# Reading a nanobody interface with transmembrane protein 256

The target is transmembrane protein 256, a membrane protein from jawed vertebrates, and the binder is a nanobody (VHH).

Target sequence: MARVTPPLPGPEWSARPSVAASGSQSEPPRWAGAVYKRRLAAGGWPVGGAMAGGVFTRVAGLSGALAVGLGAYGAHGFRRSDRDDYLKELFETANKYHFLHSLALLGVPLCRKPLLAGSLLTSGMVMFCGAFYYQAVTGDPVFTKAAPFGGTILIVGWAAMAL

Starting nanobody: EVQLVESGGGLVQPGGSLRLSCAASGFTLDYRYHIGWVRRAPGKGEELVARINPYYGTTYYADSVKGRFTISADISKNTAYLQMNSLRVEDTAVYYCARAEYYGGRIRPFDIWGQGTLVTVSS

The two are predicted to dock like this:
Amino acid sequence: MARVTPPLPGPEWSARPSVAASGSQSEPPRWAGAVYKRRLAAGGWPVGGAMAGGVFTRVAGLSGALAVGLGAYGAHGFRRSDRDDYLKELFETANKYHFLHSLALLGVPLCRKPLLAGSLLTSGMVMFCGAFYYQAVTGDPVFTKAAPFGGTILIVGWAAMAL
Amino acid sequence: EVQLVESGGGLVQPGGSLRLSCAASGFTLDYRYHIGWVRRAPGKGEELVARINPYYGTTYYADSVKGRFTISADISKNTAYLQMNSLRVEDTAVYYCARAEYYGGRIRPFDIWGQGTLVTVSS
């Protein structure tokens, strides 16, 4: 059977163990190690948009956790209520959009304009999902007209990711 | 003053149809209320026949009337209707329109009742 490839630090290690290790100690083994460290650091180079958008990764984490909690409430508490089937479905739709846009916020640091995209997606998500969650829980449609505005903001936020 | 007024009852032969109306006054048919039809036949208790949320359109029907009765509401006329088709002798009863609050995602007990309208199904 074929054996696995060599260990990961092959370039800087393969040089010459027996090159009288004590005799030529003056050679700093930095050419391969330095290149590897520089390459790894370069792989972590801040993309200007990614550094400016880091807050939206934290928002995504918090929002995602909330979406899981609300989903558990929906499955175990809300579904057993005697609410109209429309309101139960509205809660599920709000929770689905809440999850999807929480995930979208994870992609925001990769955008050219992460503050614009992240702000629009966050604002739209709160308005859209918030309006639907409120209506589903209370039965009161008072914020129903705000949902189209939230949805429009979400559309613009997705488009901003593409700029 | 909050009230419900039924109309449309009468005598009909088996297999016939009637349409009951329930006009609401003193309040608006909207998301806050369910309107139901409850019937009482001689010697029997009350039976919830059908219920609707006028805003969401969600309906309930008793098994005894499914496929024969249709409940509807017209918010612009502030009126609920019960279309009764394929009527049977056992549908003979006084039919009451009633209102229930829909609060906190729950349907409360009926709090406002109409005077009732008699439906008689006989040869």

The site spans two stretches of the target, each part loop and part helix. One runs from the charged R80, D82, R83, D84 and D85 into Y86 and L87. The other includes Q135, V137, T138, G139, D140 and P141.

All structures and binding outcomes here come from computation, not measurement. Each design edits the current lead, the best nanobody so far, in its binding loops (CDR1, CDR2 and CDR3). Residues are numbered sequentially along each chain, not by an antibody scheme.

## 1. What does Y31→W do?

Prediction: The design is predicted to bind better than the start and becomes the current lead. The model cannot place the starting nanobody reliably, but with tryptophan in CDR1, W31 rests against target G139, D140 and P141. A broad ring plausibly suits the exposed backbone and proline of this loop.

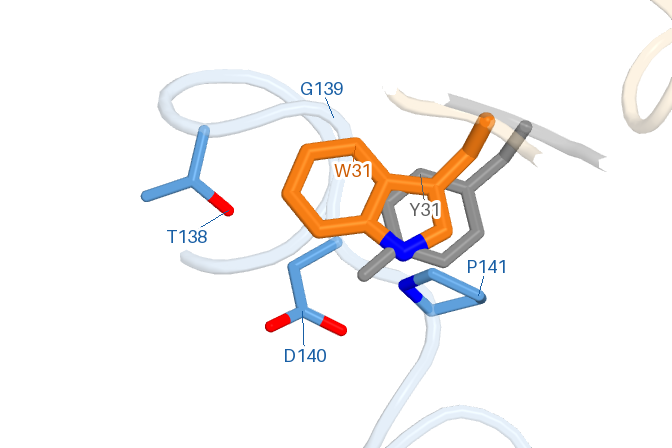
Y31→W beside target T138, G139, D140 and P141, with the old side chain gray, the new one orange and target residues blue. Throughout, dashed lines are the polar contacts of just the one model drawn; only those that persist from model to model count as bonds in the text.

## 2. How do Y102→L and G104→L fare together?

Prediction: The design comes out far ahead, and both CDR3 edits join W31 in the current lead. Y102 lay against target R83, whereas L102 meets target L87, a natural hydrophobic partner. Position 104 keeps its backbone hydrogen bond to R83. Elsewhere, binder H34 gains a hydrogen bond and packing with target D84, binder T58 reaches target D85, and binder Y56 loses its packing against target G139. Neither edit can be credited alone.

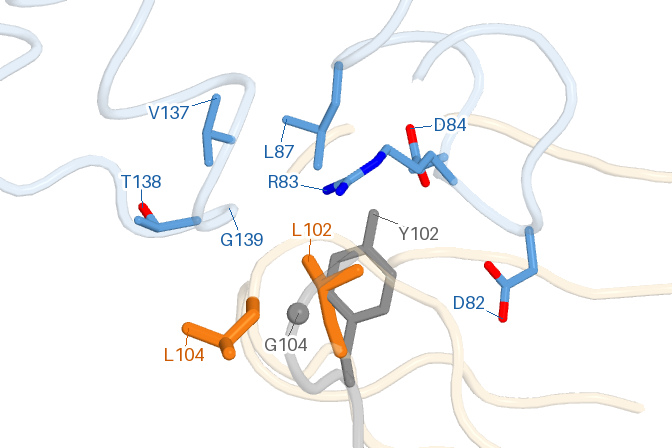
Y102→L and G104→L near target D82 to D84, L87 and V137 to G139.

## 3. What follows from W31→T with T58→H?

Prediction: This design is far less likely to bind, by the model, and neither edit is kept. In the current lead, W31 covers target G139 to P141, while T58 in CDR2 hydrogen-bonds to target D84 and sits against D84, D85 and Y86. The edited nanobody has no dependable placement, so contacts cannot show which edit matters.

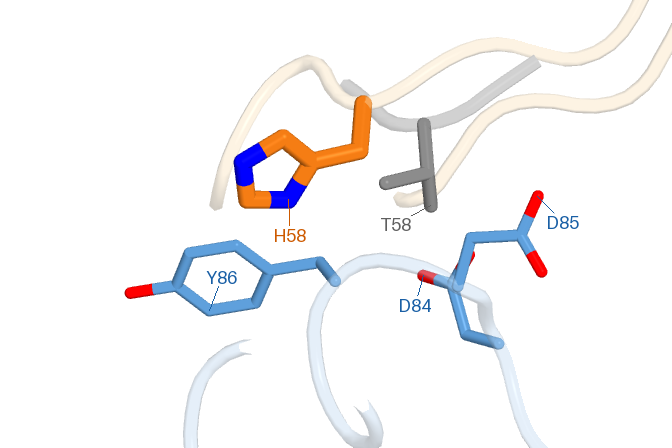
T58→H beside target D84, D85 and Y86.

## 4. What about W31→T alone?

Prediction: It ranks far lower, so W31 stays. Again the model finds no convincing arrangement. Threonine is probably too small to cover target G139, D140 and P141 as tryptophan does. Because this edit is enough for a large drop, design 3 says little about histidine at binder position 58.

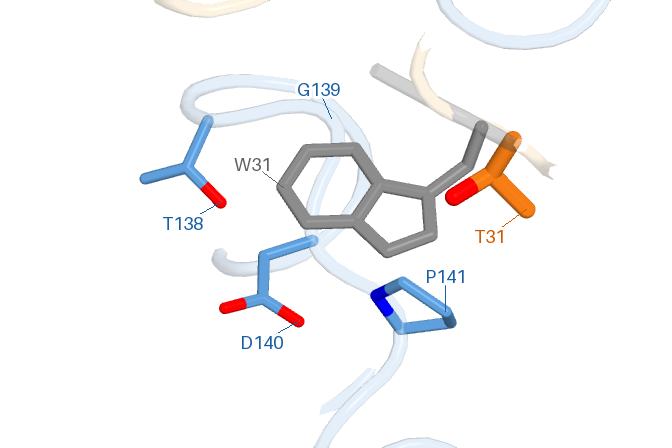
W31→T beside target T138 to P141.

## 5. Where do W31→Y and G105→Y leave the design?

Prediction: It falls far behind the current lead. Y31 retains tryptophan's partners. In CDR3, G105 made backbone-to-backbone hydrogen bonds with target V137 and T138. Y105 keeps the V137 bond, adds a hydrogen bond to target Y73 and leans on G77, F78, R83 and V137. However, the T138 bond goes, as does binder L104's bond to target R83. The added contacts may not repay a disturbed backbone fit and a smaller ring at 31.

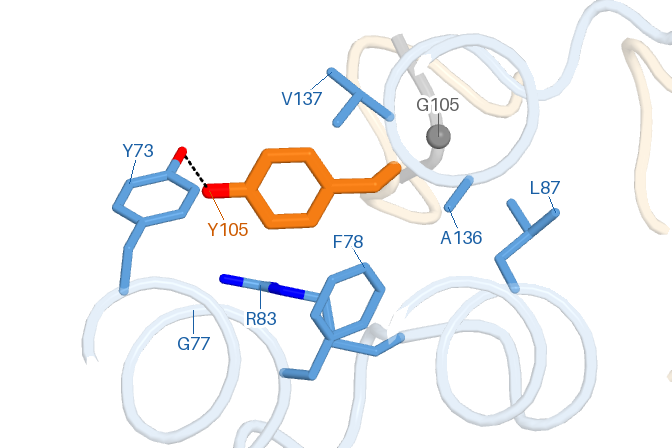
G105→Y among target Y73, G77, F78, R83, L87, A136 and V137.

## 6. How does W31→Y combine with L104→G?

Prediction: The pair is predicted to bind worse and is set aside. Y31 still lies on target G139 to P141. G104 loses the backbone hydrogen bond to target R83 and only grazes R83, V137 and T138, while binder G105 loses its bond with V137. Glycine may loosen CDR3, although it made the R83 bond before design 2, and the edit at 31 could contribute.

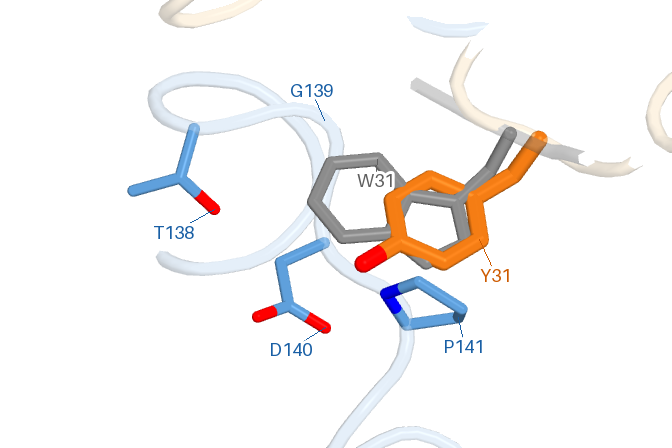
W31→Y beside target T138 to P141.

## 7. What happens with W31→S and L104→E?

Prediction: The design ranks far lower, and the current lead stands. No reliable complex emerges to compare with W31's loop contact or L104's backbone bond to target R83. Serine, like threonine, offers little surface at 31, which could explain the drop. Glutamate's own effect remains unknown.

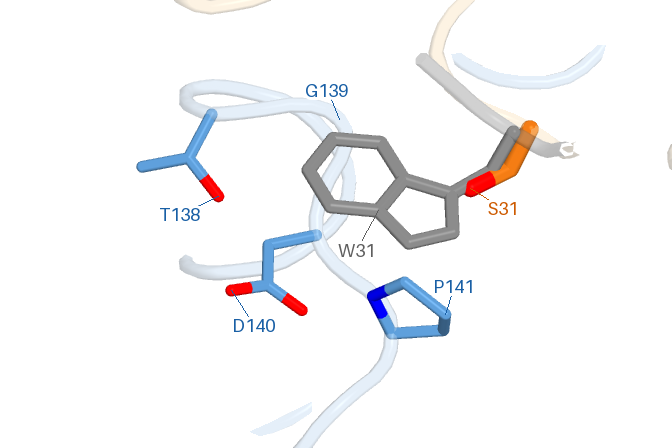
W31→S beside target T138 to P141.

## 8. What is the effect of W31→I with I107→S?

Prediction: Together they are predicted to be strongly deleterious and are dropped. In the current lead, I107 in CDR3 pairs its backbone with target D82 and rests against R83. The new design cannot be placed with confidence. Isoleucine at 31 is hydrophobic but lacks a flat face, and serine at 107 removes nonpolar bulk, so either could be responsible.

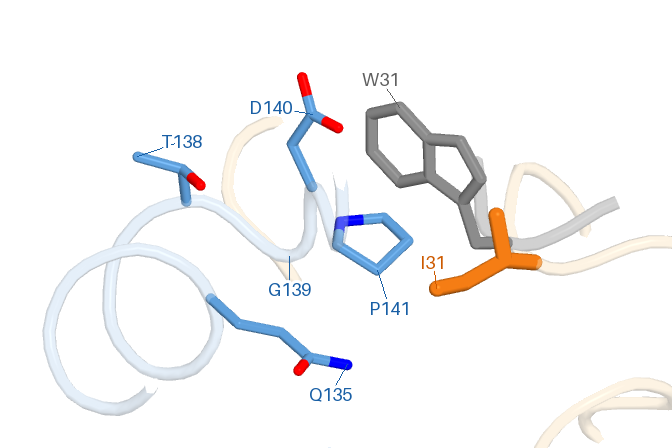
W31→I near target Q135 and T138 to P141.

## 9. How do W31→Y and R106→L compare with the current lead?

Prediction: They come out far behind and are not kept. Y31 preserves the contacts with target G139 to P141. In CDR3, R106 lay against target D82 and R83 and formed a salt bridge with D82, whereas L106 keeps only the R83 contact. Binder T58 also leaves target D85. Losing the charge pair plausibly adds to the cost of a smaller ring.

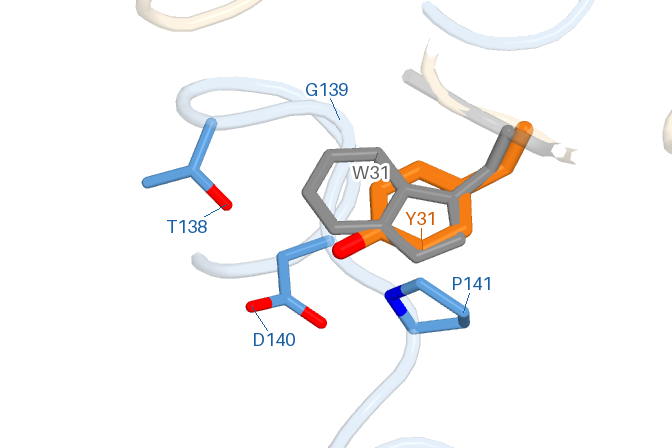
W31→Y beside target T138 to P141.

## 10. What does the charge reversal R106→D do?

Prediction: The design is predicted to bind worse, so R106 stays. D106 forms a salt bridge with target R83, replacing arginine's bridge to target D82, but the packing against both residues disappears. This suggests that arginine's long side chain contributes along with its charge, and that salt bridges are not interchangeable.

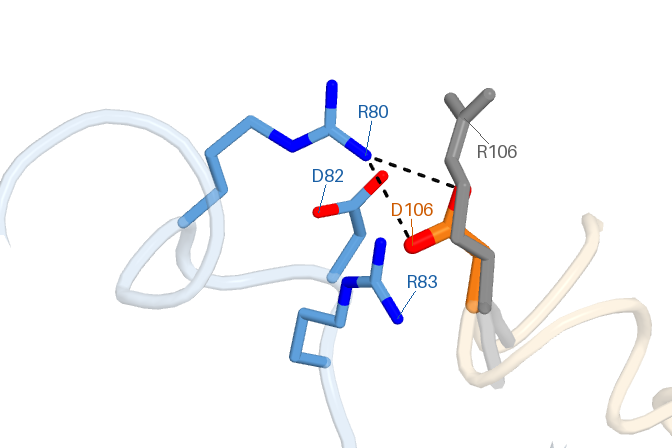
R106→D near target R80, D82 and R83.

## 11. What comes of L102→I with R106→Y?

Prediction: Binding is far less likely, by the model, and the current lead is unchanged. L102 touched target L87 and R106 bridged to target D82, but the new design has no trustworthy placement. Tyrosine cannot supply the salt bridge, and isoleucine branches closer to the backbone than leucine. Their separate costs are unresolved.

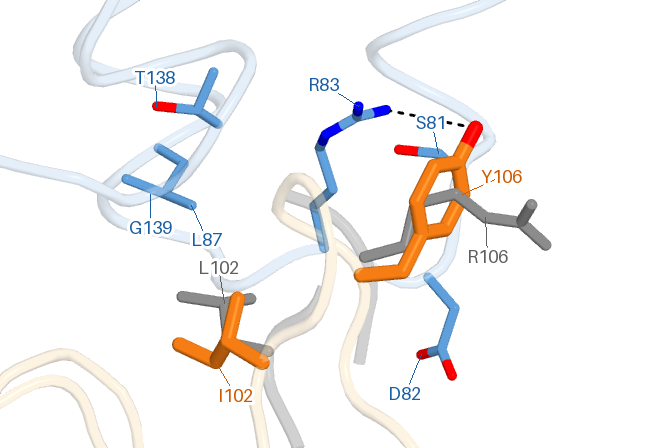
L102→I and R106→Y near target S81 to R83, L87, T138 and G139.

## 12. How does I107→L fare?

Prediction: It ranks far lower, and I107 is retained. Isoleucine had a backbone hydrogen bond with target D82 and lay against R83, while leucine merely brushes D82. Binder H34 also loses its hold on target D84, and binder T58 its contact with target D85. Since the two side chains are isomers, shape probably matters here, with effects reaching the other binding loops.

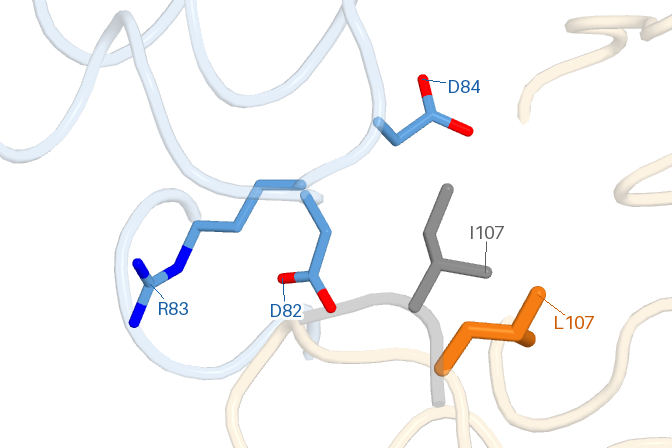
I107→L beside target D82, R83 and D84.

## 13. What do Y56→R and T58→V do in CDR2?

Prediction: The design is predicted to bind far worse and is discarded. Y56 rested against target Y86 and L87 and hydrogen-bonded to Q135 and the G139 backbone, linking both stretches of the site. T58 hydrogen-bonded to target D84. The edited complex is too uncertain to read, though losing an aromatic ring and both hydroxyls is a plausible cause.

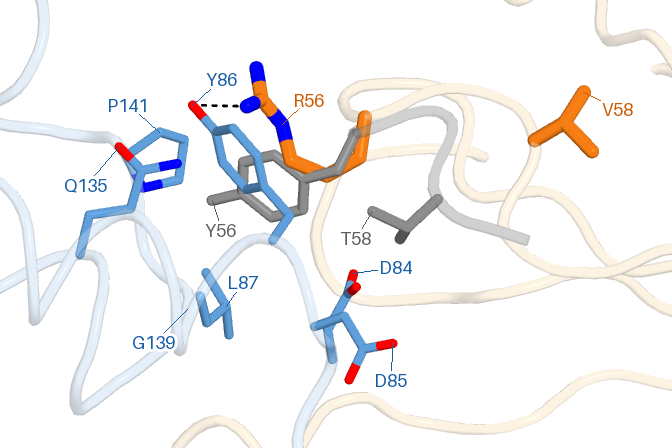
Y56→R and T58→V near target D84 to L87, Q135, G139 and P141.

## 14. Where does G105→H with I107→R rank?

Prediction: It ranks far below the current lead. H105 touches target R83, L87, T138 and G139, R107 forms a salt bridge with target D82, and binder N53 gains a hydrogen bond to target D84. Yet the backbone pairing with target V137, T138 and D82 disappears, and binder H34 and T58 lose their contacts with D84 and D85, respectively. The new side-chain contacts seem a poor exchange.

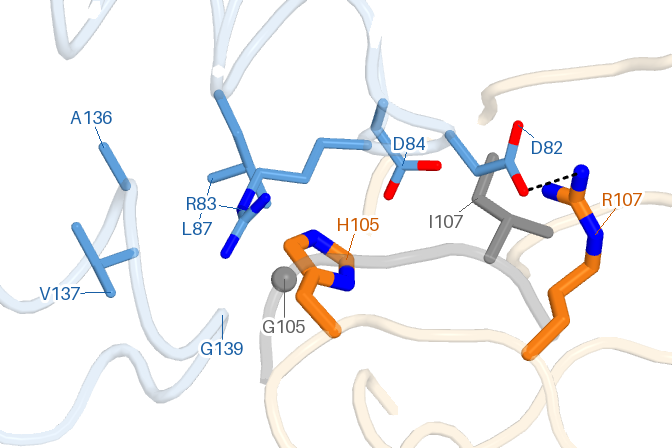
G105→H and I107→R near target D82 to D84, L87, A136, V137 and G139.

## 15. What results from T58→V with R106→N?

Prediction: The pair is predicted to be strongly deleterious, so neither edit carries forward. V58 still touches target D84 and Y86 but loses the D84 hydrogen bond and the D85 contact. N106 only skims target S81, D82 and R83, with no salt bridge, and binder Y56 loses contact with target L87. Removing polar partners from both aspartates probably contributes.

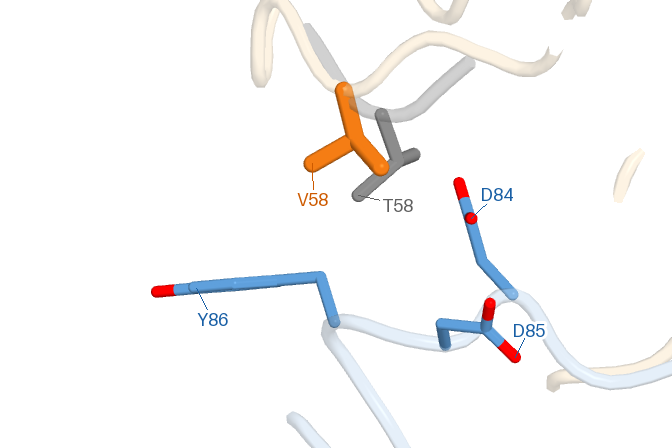
T58→V beside target D84, D85 and Y86.

## 16. How do W31→H and R106→Q perform?

Prediction: They come out far behind, leaving the current lead in place. The model settles on no clear binding arrangement. Histidine offers a smaller, more polar ring to target G139 to P141, and glutamine lacks the charge that paired with target D82. Either change could account for the result.

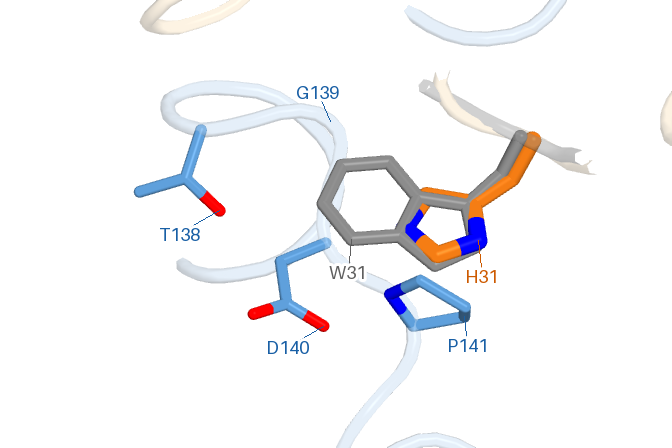
W31→H beside target T138 to P141.

## 17. What happens with Y55→L and T58→S?

Prediction: The design is predicted to bind better and becomes the current lead. In CDR2, Y55 touched target P141, whereas L55 has no consistent partner. S58 keeps the hydrogen bond to target D84 and the Y86 contact, but gives up threonine's packing against D84 and D85. Binder R106 now sits near the like-charged target R80. These contacts do not explain the gain, and neither edit is tested alone.

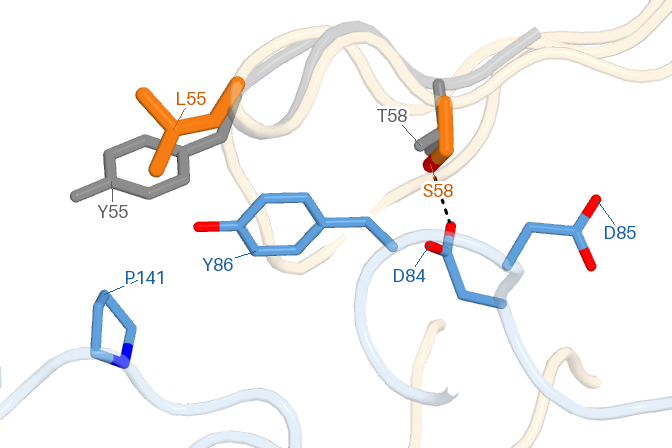
Y55→L and T58→S near target D84, D85, Y86 and P141.

## 18. What do W31→Y and H34→Y do in CDR1?

Prediction: The design ranks far lower, and both edits are set aside. Y31 keeps the contacts with target G139 to P141, and Y34, like histidine, touches and hydrogen-bonds to target D84. The losses appear in CDR3, where G105 loses backbone bonds to target R83 and V137, and I107 its packing against target D82. The changed rings may shift how the whole nanobody sits.

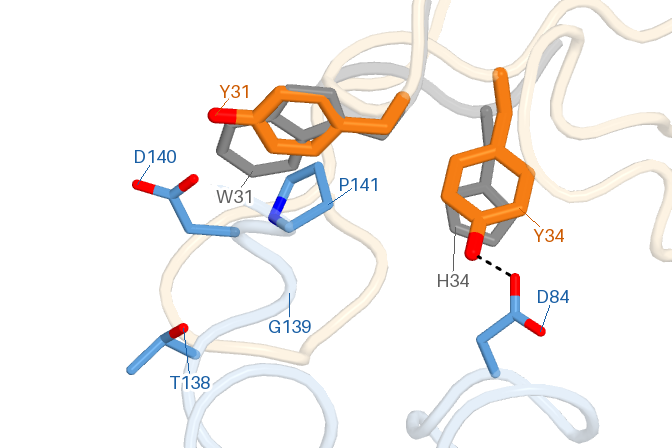
W31→Y and H34→Y near target D84 and T138 to P141.

## What this target wants from a binder

Design 17 is the best overall, carrying Y31→W, Y55→L, T58→S, Y102→L and G104→L. It is predicted to bind far better than the start, with moderate confidence in the modelled interface.

Final nanobody: EVQLVESGGGLVQPGGSLRLSCAASGFTLDWRYHIGWVRRAPGKGEELVARINPLYGSTYYADSVKGRFTISADISKNTAYLQMNSLRVEDTAVYYCARAELYLGRIRPFDIWGQGTLVTVSS

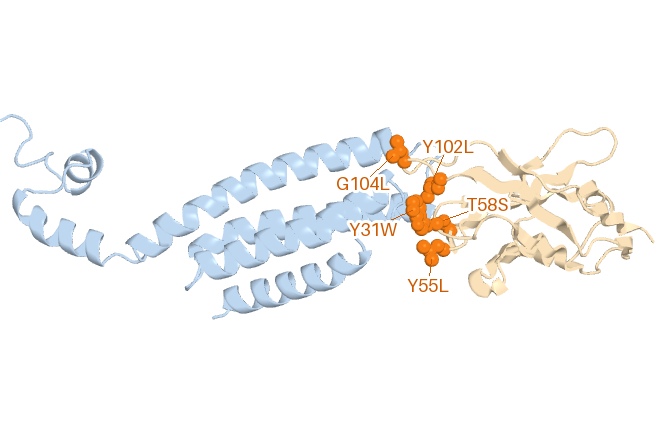
The final complex, with the target pale blue, the binder pale orange and side chains that differ from the start shown as orange spheres.

In CDR1, the predictions favor tryptophan at 31 over target G139 to P141, and keeping H34 against target D84. In CDR2, they favor the ring and hydroxyl of Y56 spanning both stretches of the site, and a small hydroxyl-bearing residue at 58 to bond with target D84.

In CDR3, the favored design has leucines at 102 and 104, the first against target L87 and the second bonding through its backbone to target R83. Glycine at 105 pairs with the backbone of target V137 and T138, arginine at 106 bridges to target D82, and isoleucine at 107 fits against D82 to D84. Single edits support the choices at 31, 106 and 107, while the others rest on combined edits and modelled contacts.

The predictions argue against shrinking binder position 31, reversing the charge at 106 or treating leucine as a stand-in for isoleucine at 107. They also disfavor designs with a bulky residue at 105, where new side-chain contacts come at the expense of backbone hydrogen bonds.